The target is a GTP cyclohydrolase I domain-containing protein from a candidate phylum of bacteria. Its site spans the end of a helix and the neighbouring loops and strands, and is rich in positively charged side chains.

Target sequence: MKNKVDIISIDFKVSGTRIFIPFKAVCSVTDKEFSGEVVVEYIPKNKAVEYVDMERVVNEIASGKTTAEKLANNIYLTVKRSIIPKYLKVTIDVKHSKAHRPVQVWIESN

The starting design is a helical minibinder of 90 residues: SLSPAEEAAQDAELDRIADEIRELQANVDELIDAVKKGELSAGEAERRRQEYMRRAESLQARADKLELDDKKPIQDVIQEVMAALEELGQ

Predicted structure:
Amino acid sequence: MKNKVDIISIDFKVSGTRIFIPFKAVCSVTDKEFSGEVVVEYIPKNKAVEYVDMERVVNEIASGKTTAEKLANNIYLTVKRSIIPKYLKVTIDVKHSKAHRPVQVWIESN
Amino acid sequence: SLSPAEEAAQDAELDRIADEIRELQANVDELIDAVKKGELSAGEAERRRQEYMRRAESLQARADKLELDDKKPIQDVIQEVMAALEELGQ
């Protein structure tokens, strides 16, 4: 659970970052596959995630049985802890599911 | 309301607080792991827990003094560290 994402320091203003990461997971409730794209959006303070490592961490979190809600929450908390951004939104865009039509689940900072 | 110079100074302080809380998070993670593995005496674990709690409380006080709109994310992380330390002491 205590995944860390490699970070880089920034000492100039970045107005926003949006990262798109394909994922595949198995639903812990239905045992059926679901897949799509994780979208991580943030406004950094003084740190940014390293992009390749962000993909690794997302795939590690998705590799266990989960739900879209848990996936969103775990990724959200991981990024929040790693870079403490001014704003953070994590969206799980479920494009393919054996159980239901496409849905999006997100967690957004205030 | 803050002047541009005051805002820049407070923003720099917020950056320093953010760096310090990230360092404290790492220390707390290490302490929790060492306790889980039985690598510390109960007395040393409690001494470190109390030290880290004092650092977290100091960071919280520094953050609370700031008038910046964007301090809440750092305040939230400080509170999460304090909660982890309280849980460890139970």

All structures and binding effects here are computed, not measured. Each round makes one edit to the binder's parent sequence, the best design up to that point.

## Round 1: Asp19

With phenylalanine in place of Asp19, in helix 1, predicted binding is far weaker. The aspartate forms a salt bridge with target Lys47, which an aromatic ring cannot do. The lost charge may be responsible, but the variant cannot be placed reliably on the target, so its contacts are unknown. Asp19 stays.

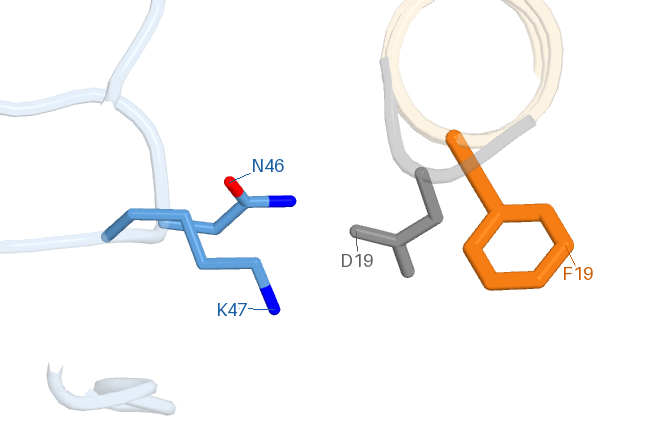
Phenylalanine in place of Asp19 near target Asn46 and Lys47, with the old side chain gray, the new one orange and target residues blue. Throughout, dashed lines are the polar contacts of just the one model drawn; the text counts only contacts that most of the models share.

## Round 2: Asp19

Methionine in place of Asp19 also underperforms by a wide margin in silico. Again there is no acid for target Lys47 and no dependable model of the complex. Since a flexible chain fares as poorly as a rigid ring, charge probably matters more than shape, and the aspartate is retained.

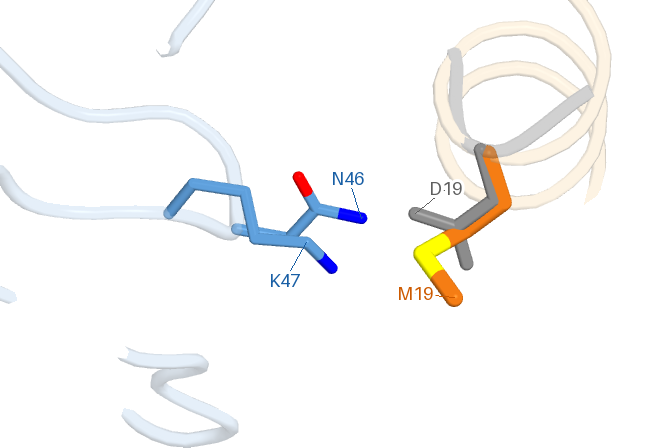
Methionine in place of Asp19, overlaid on the parent's pose beside target Asn46 and Lys47.

## Round 3: Pro73

Methionine in place of Pro73, in helix 3, makes predicted binding far stronger. Proline rests against target Lys86, whereas methionine reaches target Lys80, Ile84 and Pro85. The longer side chain probably buries more nonpolar surface, and removing a proline may also steady the helix. This variant becomes the parent sequence.

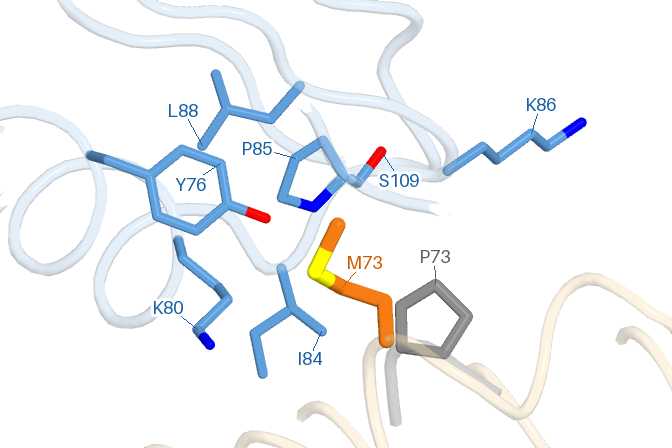
Methionine in place of Pro73, with target residues including Lys80, Ile84, Pro85 and Lys86.

## Round 4: Gln25

Isoleucine in place of Gln25, in helix 1, outperforms the parent sequence in silico. Glutamine lies against target Arg81 and hydrogen-bonds to its backbone; isoleucine keeps only the packing. A nonpolar contact with the arginine's carbon stem seems to be worth more than that bond. The edit is carried forward.

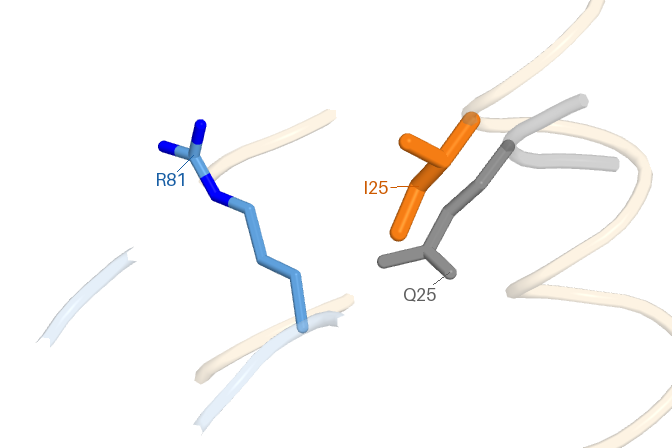
Isoleucine in place of Gln25, beside target Arg81.

## Round 5: Ala18

Leucine in place of Ala18, in helix 1, gives much weaker predicted binding and is dropped. Alanine only grazes target Ile84, while leucine presses on both it and target Lys45. Nearby helix 1 residues gain contacts, but in helix 3, Asp70 loses its salt bridge to target Lys86 and Ile74 leaves target Ile84. The added bulk may wedge the binder into a poorer fit.

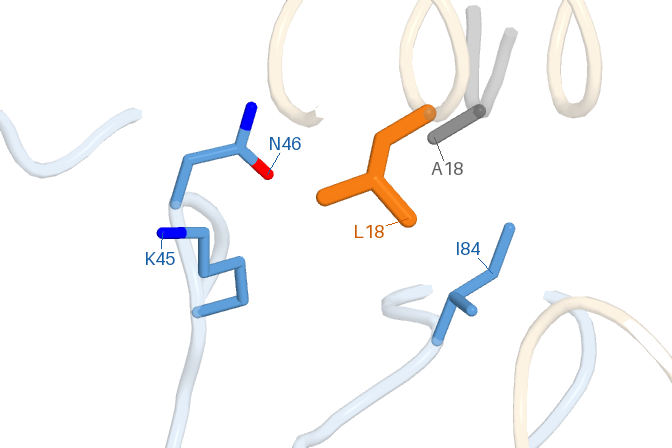
Leucine in place of Ala18, with target Lys45, Asn46 and Ile84.

## Round 6: Ile74

With phenylalanine in place of Ile74, in helix 3, the design heavily underperforms in silico. Both side chains contact target Ile84, but the surroundings shift. Binder Ile21 and Asp29 pick up target Ile84 and Met1 respectively, and binder Asp70 trades its salt bridge with target Lys86 for contact with Lys45. The ring is probably too large for this space and is not kept.

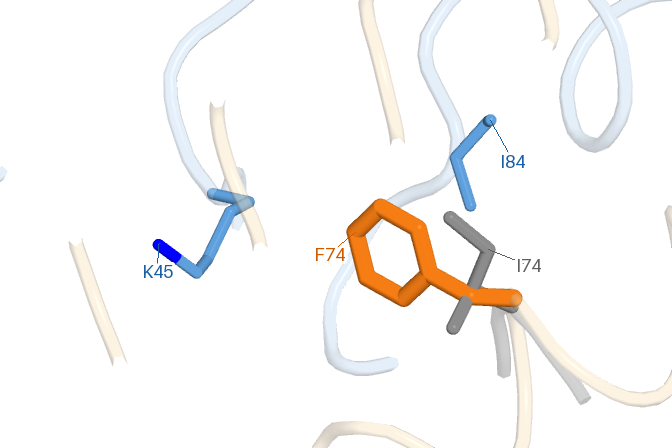
Phenylalanine in place of Ile74, with target Lys45 and Ile84.

## Round 7: Ala26

Serine in place of Ala26, in helix 1, leaves predicted binding about the same. Alanine just brushes target Lys4 and serine makes no lasting contact, so there seems to be little to lose. The parent sequence stands.

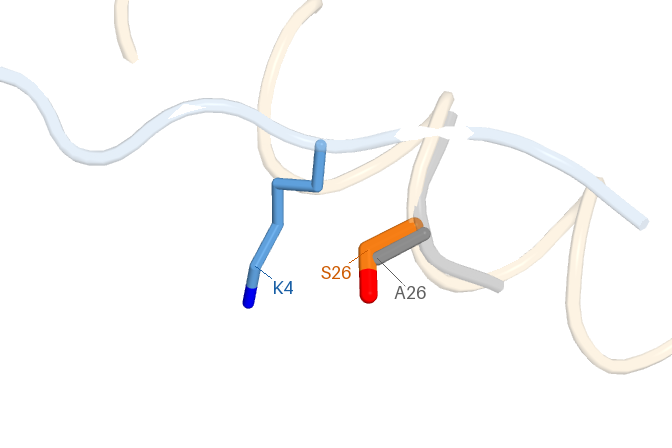
Serine in place of Ala26, near target Lys4.

## Round 8: Asp33

Alanine in place of Asp33, further along helix 1, makes no appreciable difference in silico and is not adopted. Neither residue consistently engages the target, suggesting that an acid without a partner adds little, even against a basic site.

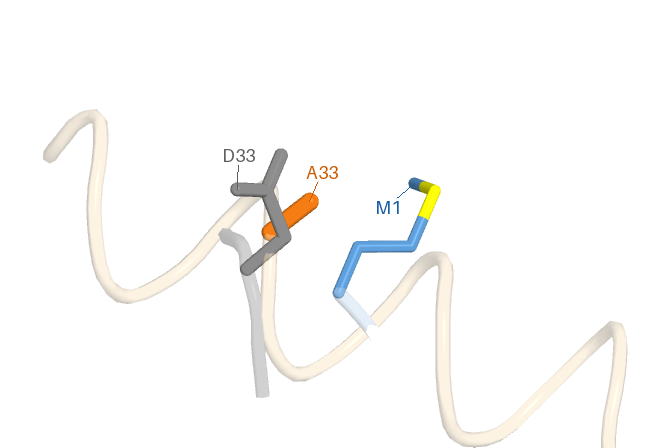
Alanine in place of Asp33, with target Met1.

## Round 9: Ile74

With alanine in place of Ile74, predicted binding is stronger, and the edit joins the parent sequence. Alanine gives up most of the contact with target Ile84, but binder Ile21 now meets that residue and binder Leu14 meets target Lys45. Together with the phenylalanine result, this suggests that less bulk on helix 3 at this position lets helix 1 settle against the target.

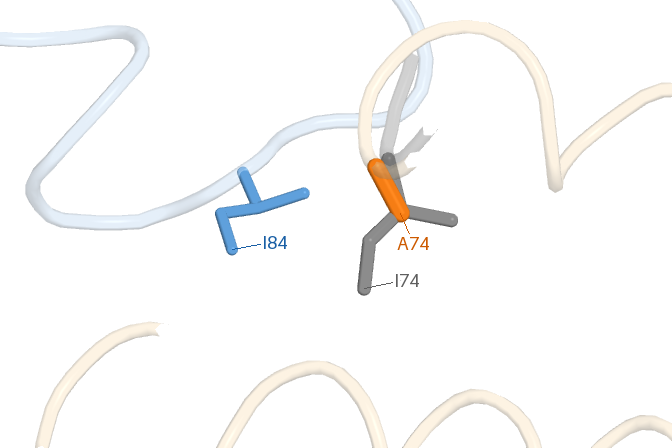
Alanine in place of Ile74, beside target Ile84.

## Round 10: Ile25

Lysine in place of Ile25 sharply weakens predicted binding. Both residues lie against target Arg81, so the contacts alone do not explain the loss. The likely cost is a positive charge beside the arginine, where glutamine and isoleucine are neutral. Ile25 remains.

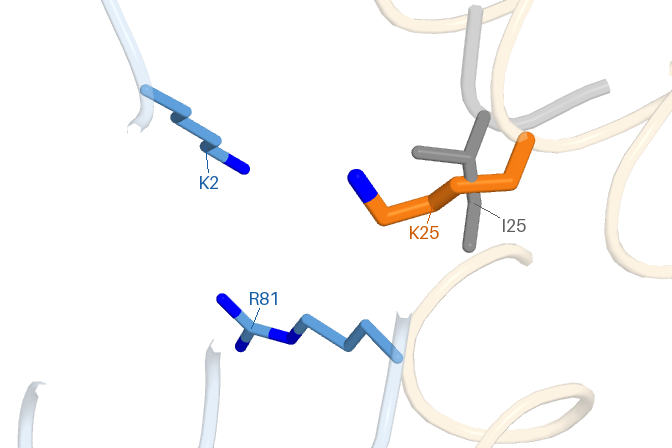
Lysine in place of Ile25, with target Lys2 and Arg81.

## Round 11: Ala18

Threonine in place of Ala18 underperforms in silico and is set aside. It makes fuller contact with target Ile84 than alanine does, yet, as with leucine, more contact does not help. Space appears to be tight here, and threonine's branched side chain is also less suited to a helix.

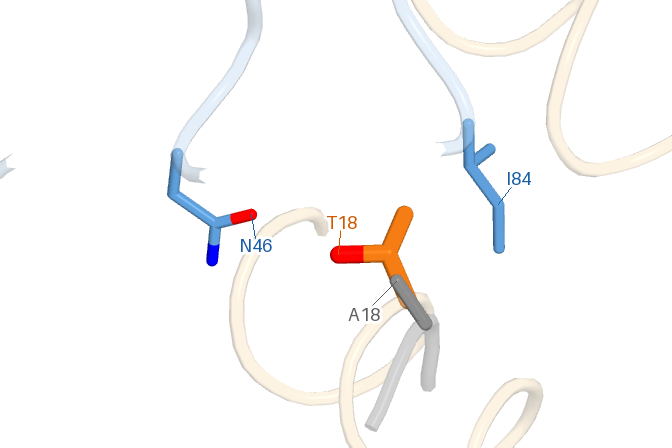
Threonine in place of Ala18, with target Asn46 and Ile84.

## Round 12: Glu80

Glutamine in place of Glu80, in helix 3, yields weaker predicted binding. The glutamate forms a salt bridge with target Lys80, while glutamine merely skims that lysine and target Leu77. The two side chains are similar in size, which points to the missing charge as the cause. The parent sequence keeps Glu80.

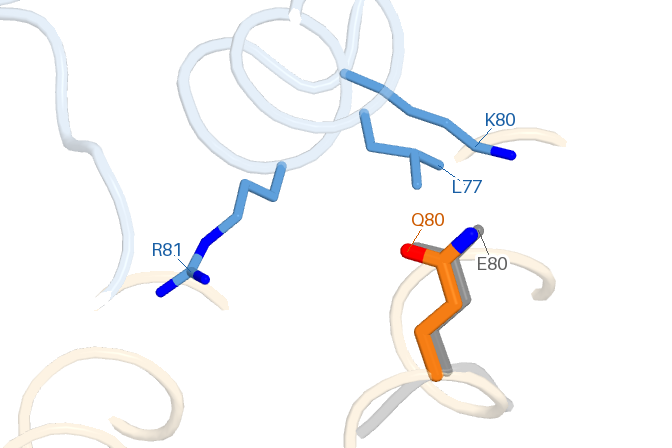
Glutamine in place of Glu80, with target Leu77, Lys80 and Arg81.

## Round 13: Leu14

With glutamate in place of Leu14, in helix 1, predicted binding is far weaker, so leucine stays. Glutamate preserves the packing against target Lys45 and adds a salt bridge to it, while binder Asp70 loses its bridge to target Lys86. Binder Asp11 and Asp15 already lie near target Lys45, so another acid may crowd like charges together while removing nonpolar cover.

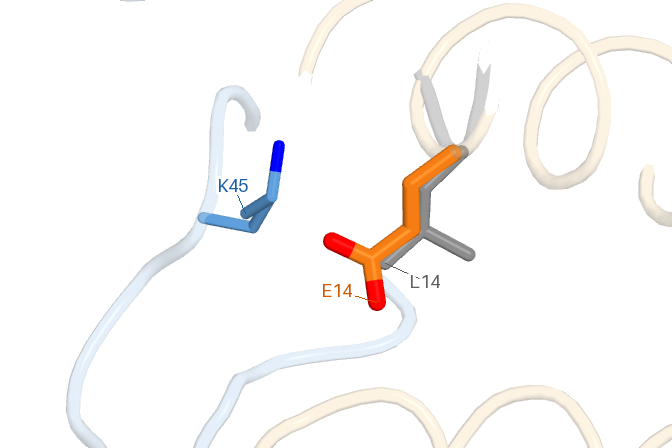
Glutamate in place of Leu14, beside target Lys45.

## Round 14: Met73

Leucine in place of Met73 performs on a par with the parent sequence in silico and is not carried forward. It keeps methionine's contacts with target Lys80, Pro85 and Tyr87, and exchanges Ile84 for Ser109. Binder Asp11 gains a backbone hydrogen bond with target Lys45 and binder Val77 reaches target Arg81, perhaps offsetting the loss of binder Asp70's bridge to target Lys86. Either nonpolar side chain seems to suit this patch.

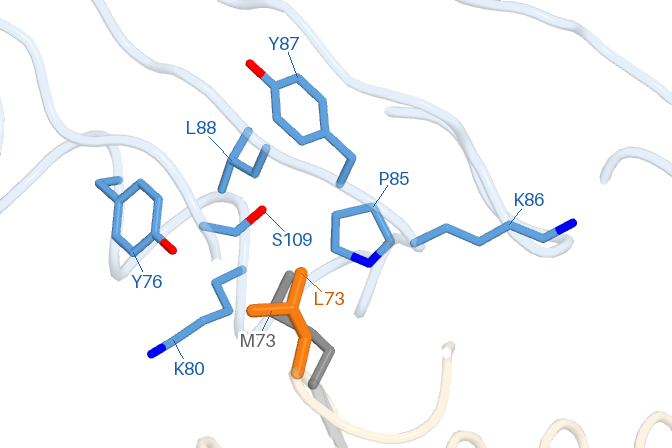
Leucine in place of Met73, with target residues including Lys80, Pro85, Tyr87 and Ser109.

## Round 15: Glu80

With aspartate in place of Glu80, predicted binding is essentially unchanged. The shorter acid still pairs with target Lys80, supporting the idea that charge counts for more than length here. Glu80 is retained.

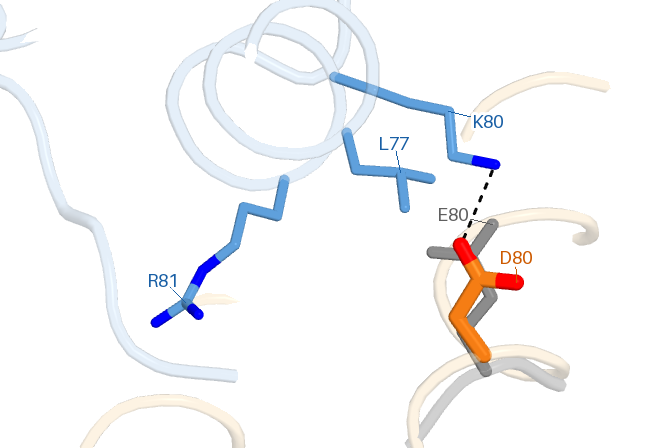
Aspartate in place of Glu80, with target Leu77, Lys80 and Arg81.

## Round 16: Ala61

Glutamate in place of Ala61, in helix 2, roughly matches the parent sequence in silico and is not taken up. Neither side chain has a stable contact with the target, which probably explains the tolerance.

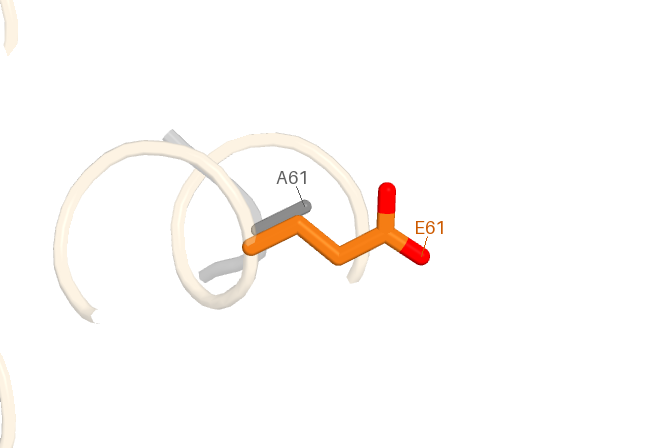
Glutamate in place of Ala61, with no target residue near enough to draw.

## What the target wants

The best design has isoleucine in place of Gln25, methionine in place of Pro73 and alanine in place of Ile74. Its predicted binding is far stronger than the starting design's, and its interface is modelled with confidence.

Final sequence: SLSPAEEAAQDAELDRIADEIRELIANVDELIDAVKKGELSAGEAERRRQEYMRRAESLQARADKLELDDKKMAQDVIQEVMAALEELGQ

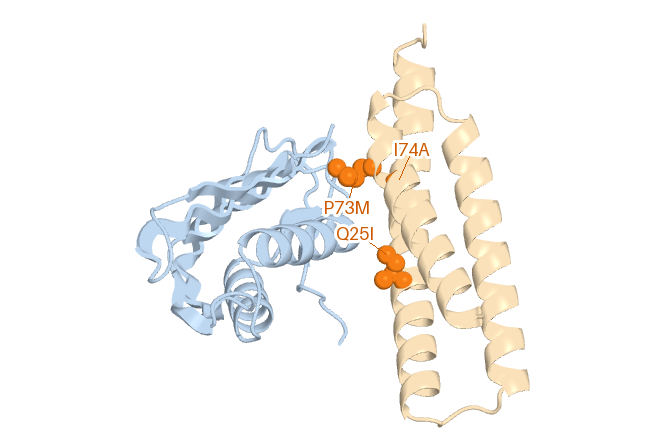
The final complex, with the target pale blue, the binder pale orange and the side chains that differ from the start as orange spheres.

The predictions favor acids paired with the target's basic residues. Binder Asp11 and Asp15 bridge to target Lys45, Asp29 to target Arg81 and Asp70 to target Lys86, though none of these is edited directly. Binder position 80 does best with an acid, of either length, for target Lys80. Binder Asp19 is also worth keeping, although its initial salt bridge is absent from the final model.

Among these charges, the predictions favor nonpolar binder side chains: methionine or leucine at 73 beside target Pro85, isoleucine at 25 against target Arg81, and leucine at 14 against target Lys45. Around target Ile84, which binder Ile21 contacts, alanine is preferred at both 18 and 74. The predictions disfavor bulk at those two positions, a positive charge at 25, an acid at 14, proline at 73, and loss of the negative charge at 19 or 80.